The target is a bacterial protein described as "often found in actinomycetes clustered with signal peptidase and/or RNaseHII".

Target sequence, possibly a single domain: MSAEELEKFESEVELALYQEYRAVLPMFKYVVETDRRFYLANEVSILPVVSGSAMHIEVKLKDAWVWDMYRPVRFVESVSVISFKDVNVEELPKKEAIH

Starting minibinder sequence: RRVTVYIAGVPATPRFLRALRRYLRRNGLDPDDYVFYLIEGDGSELYFQDVDPDSPLARAIRAAFEEEYRARQ

In silico complex, binder last:
Amino acid sequence: MSAEELEKFESEVELALYQEYRAVLPMFKYVVETDRRFYLANEVSILPVVSGSAMHIEVKLKDAWVWDMYRPVRFVESVSVISFKDVNVEELPKKEAIH
Amino acid sequence: RRVTVYIAGVPATPRFLRALRRYLRRNGLDPDDYVFYLIEGDGSELYFQDVDPDSPLARAIRAAFEEEYRARQ
């Protein structure tokens, strides 16, 4: 596989991932962003943990979708995230009924 | 029957794999009952899916990741 063929393949996968993201976004209440990844979920629990001189954040997600182009299935019932960096959680606004 | 476990964000290195097997045994689990599908990352964040977070398996994964993180500091 040439470098050009590999780049084209990766671009097509990224586009498909973005299109999937757009399609599933209305199904979820929360966005969770970490330094490395992006998750959608309907349930989020965050626990900062201090151990010795280090702090990490544990996040439990339920009814989730994971932004990961190398996965065949991105919908997962549960995800556990452990991060030694910042984690941001935002509640998505509910859409008002519009014609 | 072997259980497949998906873990992302850690180096798939001999040191991490040895720690993971050790913590599995410490939690009463046989490492040979599992197939770990690992995606590498920079070691600052890990996720795993479809594992009860309060299970012995989850405890083993967390402990192995914490040990690996400390080893890299």

All structures here, and all verdicts on whether a swap strengthens, weakens or preserves binding, are computed rather than measured.

## Design 1: E45N and D50H

E45N, in the binder's third strand, and D50H, in the following loop, each remove a negative charge. The starting design has no reliable placement on the target, so its contacts are unknown. The modelled interface deteriorates. Placement stays uncertain, and neither swap can be blamed alone.

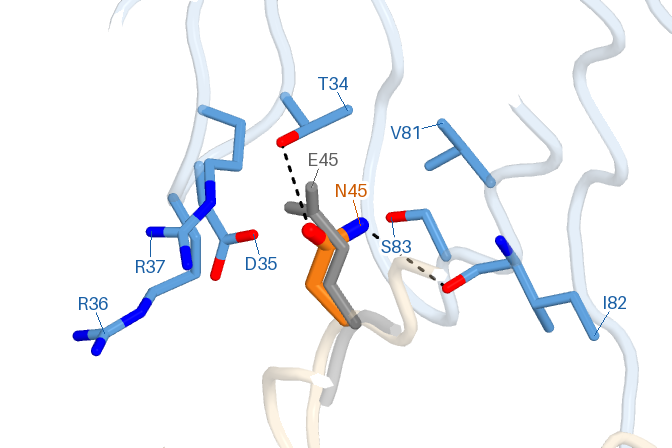
E45N, with the old side chain in gray, the new one in orange, and target residues including Thr34, Arg37 and Ser83 in blue. In every panel, a dashed line is a polar contact in that particular model; the description keeps to bonds found in a majority of the models.

## Design 2: A8V

A8V enlarges a side chain in the binder's first strand, where the alanine has no known partners. The modelled interface is essentially unchanged, and the start remains the current lead. The valine only grazes target Arg37 and Arg71, probably too lightly to matter.

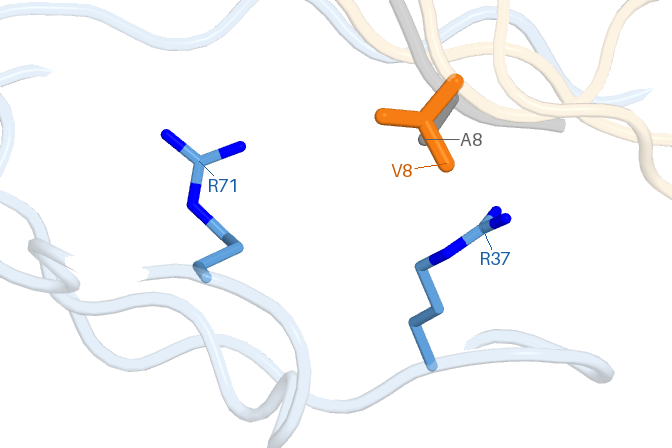
A8V beside target Arg37 and Arg71.

## Design 3: F48H and F65L

F48H, in the third strand, and F65L, in the second helix, replace binder phenylalanines whose contacts are undefined. Together they make the modelled interface deteriorate. Hydrophobic surface shrinks, but without a dependable pose the cause is unclear.

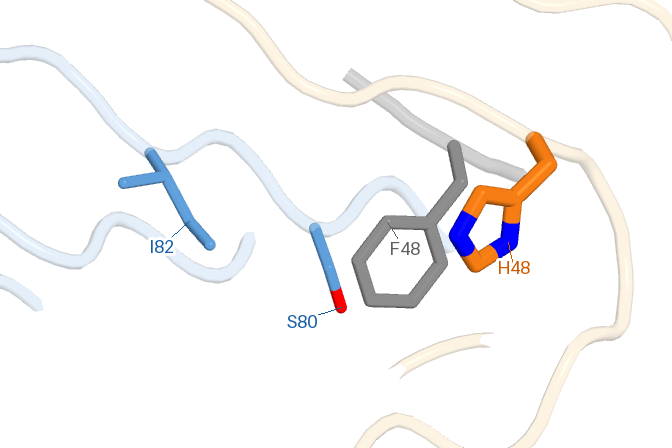
F48H with target Ser80 and Ile82.

## Design 4: E45W

E45W puts a bulky ring in place of binder Glu45, whose partners are still unknown. The modelled interface deteriorates. This design also fails to dock convincingly, so no contact explains the loss.

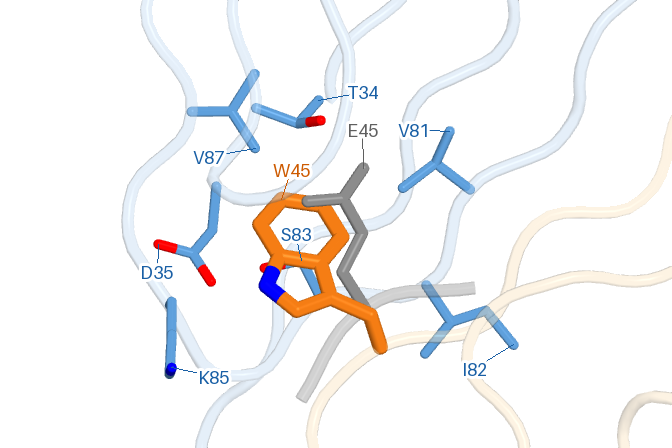
E45W among target residues including Thr34, Val81 and Ser83.

## Design 5: D50P

D50P stiffens the binder's loop and removes a backbone NH, at an aspartate with no assignable contacts. Relative to the start, the modelled interface deteriorates. The pose remains unresolved, as does the reason.

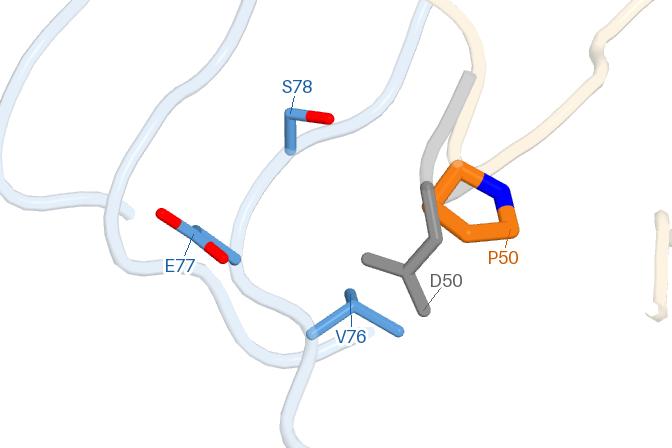
D50P near target Val76, Glu77 and Ser78.

## Design 6: Q49L

Q49L exchanges a polar third-strand glutamine, of unknown contacts, for a hydrophobic leucine. The modelled interface improves, and this design becomes the current lead. The binder now has a defined pose, with its Leu49 against target Arg71, Val76 and Val79. A nonpolar side chain probably suits these valines better than an amide that needs hydrogen-bond partners.

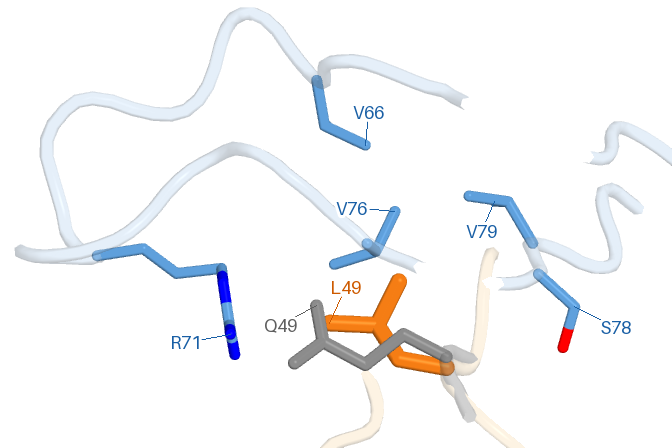
Q49L with target residues including Arg71, Val76 and Val79.

## Design 7: E45Q

E45Q keeps the shape of binder Glu45 but removes its charge. In the current lead, that glutamate forms a salt bridge with target Arg37, hydrogen-bonds to Thr34 and Tyr39, and rests against Thr34, Arg36, Val81 and Ser83. With the amide, the modelled interface deteriorates. The pose becomes uncertain again, suggesting that this version of the binder relies on the charge to settle into place.

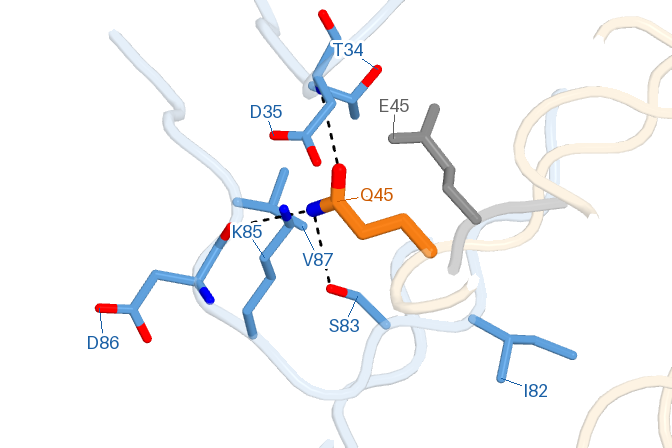
E45Q with target residues including Thr34, Asp35 and Ser83.

## Design 8: S44D

S44D adds a negative charge just before the binder's third strand. The serine touches target Lys85 and shares a backbone hydrogen bond with Phe84. The modelled interface improves greatly, so the swap joins Q49L in the current lead. The aspartate keeps those contacts and adds a salt bridge to target Arg36, the likely source of the gain.

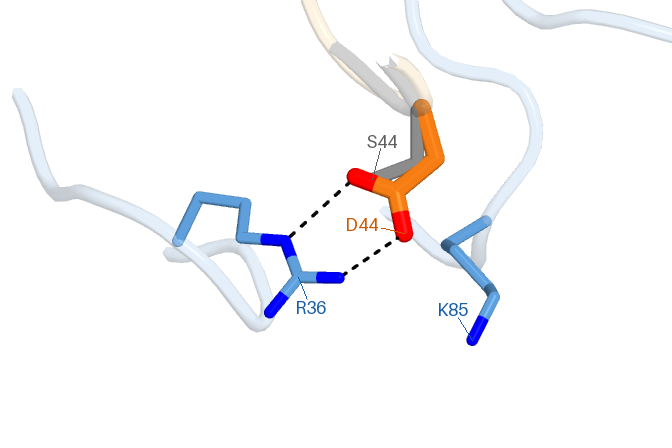
S44D with target Arg36 and Lys85.

## Design 9: F65I

F65I removes the ring of binder Phe65, which lies against target Ile82 and Phe84. The modelled interface deteriorates sharply. Isoleucine reaches only Ile82. Elsewhere, binder Glu45 and Arg70 lose contacts with target Ser83 and Ser51, respectively, and binder Glu66 sits near the like-charged target Glu58. The ring's reach seems necessary to cover this hydrophobic patch.

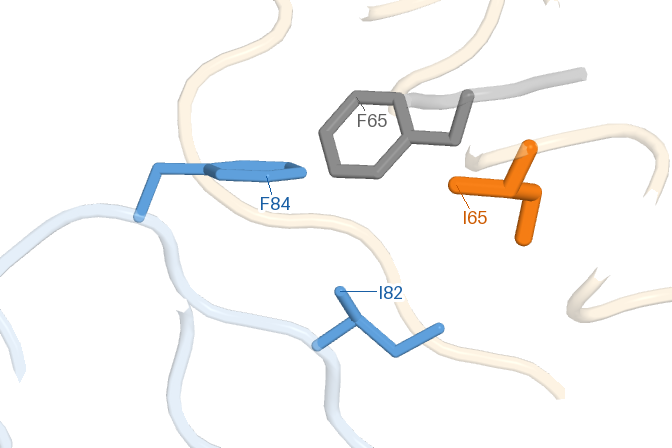
F65I facing target Ile82 and Phe84.

## Design 10: Y37D and Y47E

Y37D and Y47E turn two binder tyrosines into acids. Tyr37, in the second strand, has no lasting target contact. Tyr47, in the third, lies against target Arg37, Tyr39, Val66, Val79 and Val81 and hydrogen-bonds to Asp68. The modelled interface improves, and both swaps are carried forward.

Binder Asp37 makes no steady contact either, while Glu47 forms a salt bridge with target Arg37 and a hydrogen bond with Tyr39. Binder Glu45 gains hydrogen bonds to target Ser83 and the backbone of Asp35 and Arg36, although binder Tyr6 and Asp42 lose contacts. The new polar network plausibly outweighs the lost packing, but neither swap is tested alone.

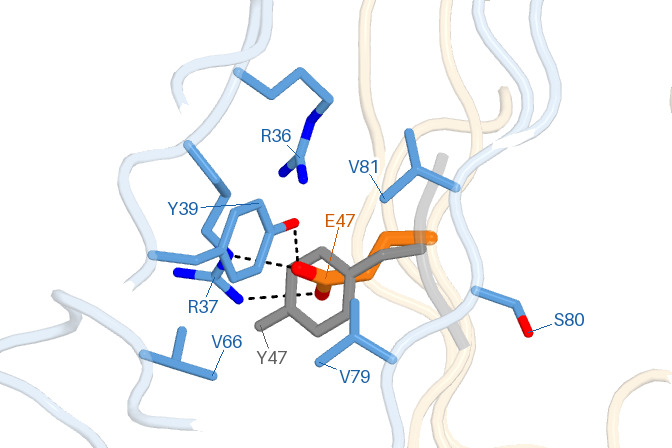
Y47E with target residues including Arg37, Tyr39 and Val79.

## Design 11: E47K

E47K reverses the charge of binder Glu47, the partner of target Arg37 and Tyr39. The modelled interface deteriorates severely. The lysine finds a salt bridge with target Asp68 but lies close to the positive Arg37, and binder Glu45 loses hydrogen bonds. Repulsion and a disturbed neighbour probably cost more than the new pairing returns.

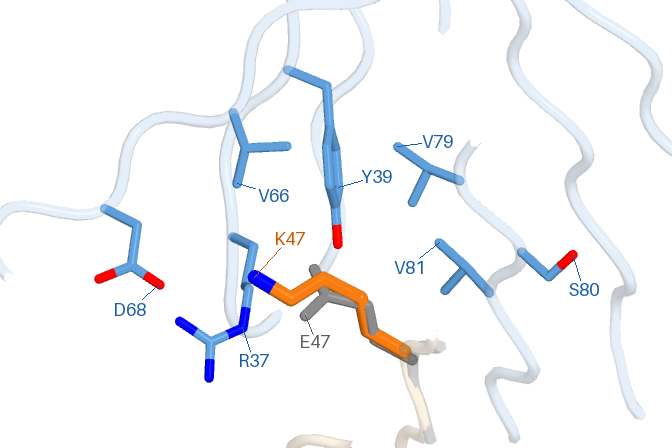
E47K with target residues including Arg37, Tyr39 and Asp68.

## Design 12: E66I

E66I replaces a glutamate in the binder's second helix that touches and hydrogen-bonds to target His56, close to the negative Glu58. The modelled interface improves, making this the current lead. Isoleucine still leans on His56, and relief from charge repulsion appears to be worth the lost hydrogen bond.

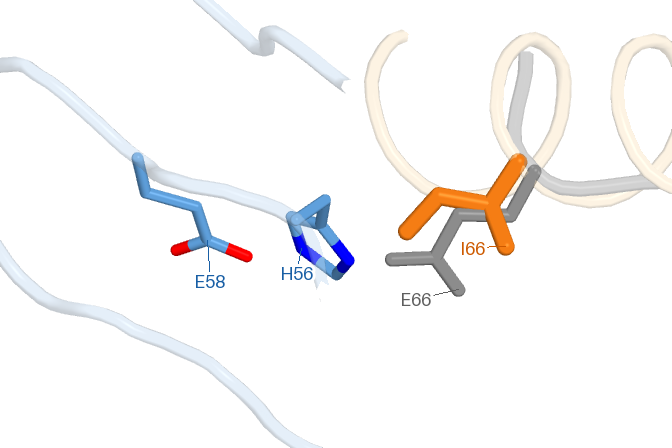
E66I next to target His56 and Glu58.

## Design 13: E47W

E47W places a large aromatic group where binder Glu47 pairs with target Arg37 and Tyr39. A steep deterioration of the modelled interface follows. Tryptophan presses against target Arg37 and Val81, but the glutamate's salt bridge and hydrogen bond are gone, and binder Asp44 shifts its salt bridge from target Lys85 to Arg36. Bulk without a polar partner seems insufficient here.

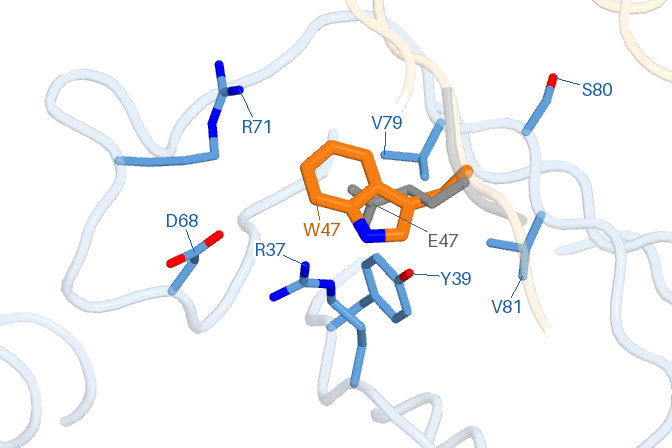
E47W with target residues including Arg37, Tyr39 and Val81.

## Design 14: E45K and D50P

E45K and D50P alter both ends of the binder's third strand. The glutamate hydrogen-bonds to target Thr34, Ser83 and the backbone of Asp35 and Arg36. The aspartate touches target Val76 and hydrogen-bonds to Glu77 and Ser78, partly through its own backbone. The modelled interface deteriorates drastically, and no reliable pose survives. Lysine cannot accept the glutamate's hydrogen bonds and proline may disrupt backbone pairing, so either could be responsible.

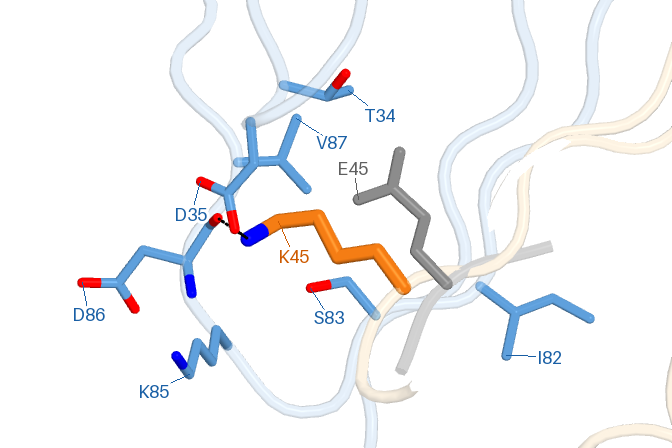
E45K with target residues including Thr34, Asp35 and Ser83.

## Design 15: E45Q

E45Q returns, now in a lead where binder Glu45 has the hydrogen bonds just described but no salt bridge. The modelled interface holds about level, and the swap is not kept. Glutamine still hydrogen-bonds to target Ser83 and the backbone of Asp35. The charge may matter less than in design 7 because binder Glu47 now pairs with target Arg37: a swap's effect depends on its surroundings.

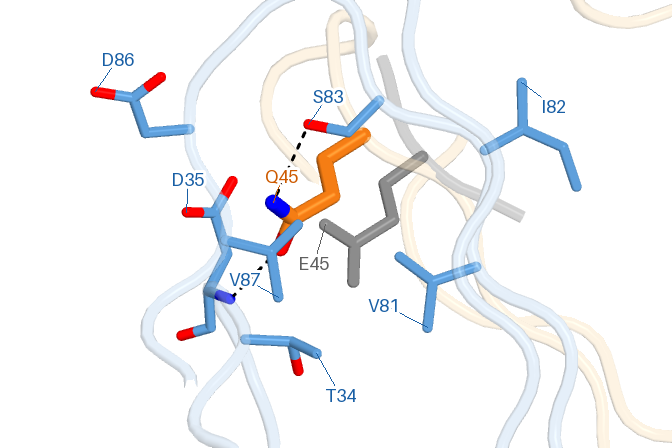
E45Q with target residues including Asp35, Val81 and Ser83.

## Design 16: V51F and R62W

V51F and R62W add aromatic bulk to the binder. The loop valine hydrogen-bonds through its backbone to target Ser78, and the second-helix arginine touches target Ile82. The modelled interface deteriorates markedly. The phenylalanine loses that bond and merely brushes target Ser78 and Ser80, while the tryptophan meets Glu58 and Ile82. A displaced loop, or the loss of positive charge near Glu58, might contribute, but the effects cannot be separated.

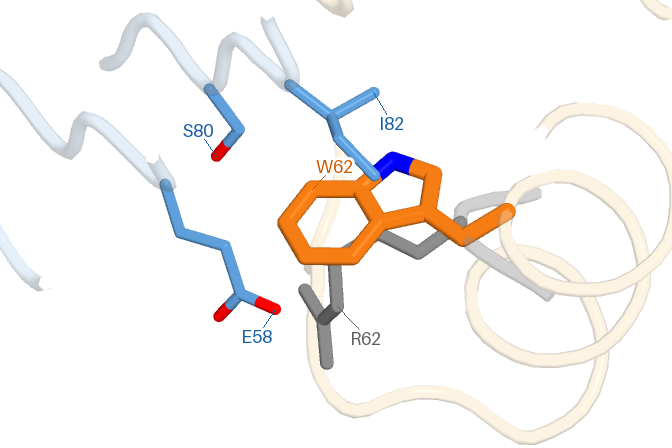
R62W with target Glu58, Ser80 and Ile82.

## Design 17: L46V and E47Y

L46V shortens a binder residue whose backbone pairs with target Ile82, and E47Y restores tyrosine in place of the glutamate bonded to target Arg37 and Tyr39. Little changes in the quality of the modelled interface, so the current lead stands.

The valine keeps the pairing and adds packing against Ile82. The tyrosine spreads over target Val66, Val79 and Val81 and hydrogen-bonds to Asp68, as does binder Tyr6, while binder Glu45 loses hydrogen bonds. Gains and losses apparently cancel.

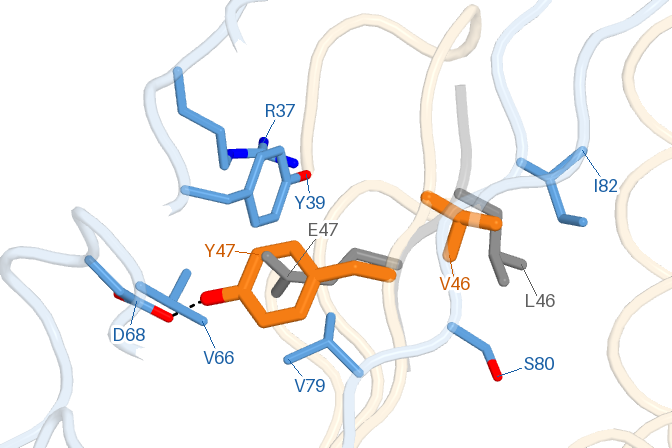
E47Y and L46V with target residues including Arg37, Asp68 and Ile82.

## What the predictions favor

The best overall is design 12, which carries S44D, Q49L, Y37D, Y47E and E66I and has a confidently modelled interface, much improved over the start.

Its sequence: RRVTVYIAGVPATPRFLRALRRYLRRNGLDPDDYVFDLIEGDGDELEFLDVDPDSPLARAIRAAFIEEYRARQ

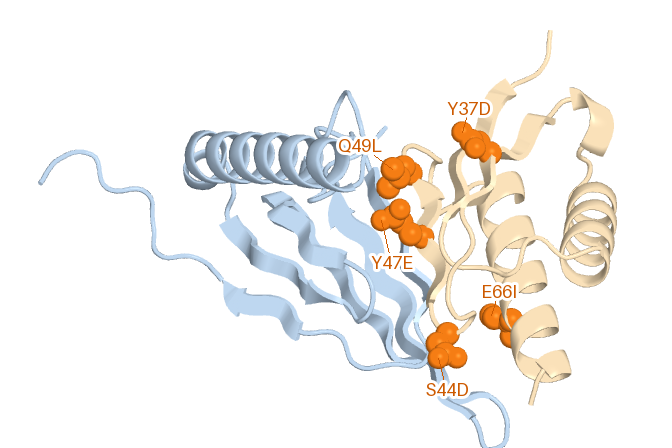
The final complex, with the target in pale blue, the binder in pale orange, and side chains that differ from the start as orange spheres.

The predictions favor a binder that pairs edge to edge with a target strand, the backbones of binder residues 44, 46, 48 and 50 bonding to target Phe84, Ile82, Ser80 and Ser78. Along this stretch, they favor an acid at binder position 44 for target Arg36 or Lys85, and a hydrophobic residue at 49 for target Val79. Position 45 suits glutamate, with glutamine tolerated only in the later lead. Position 47 suits glutamate facing target Arg37 and Tyr39, although tyrosine does about as well alongside L46V.

On the binder's second helix, they favor phenylalanine at 65 across target Ile82 and Phe84, and an uncharged residue such as isoleucine at 66, beside target His56 and Glu58. They disfavor lysine or tryptophan at binder position 47, tryptophan at 45, proline at 50, a smaller side chain at 65, and combined aromatic swaps at 51 and 62.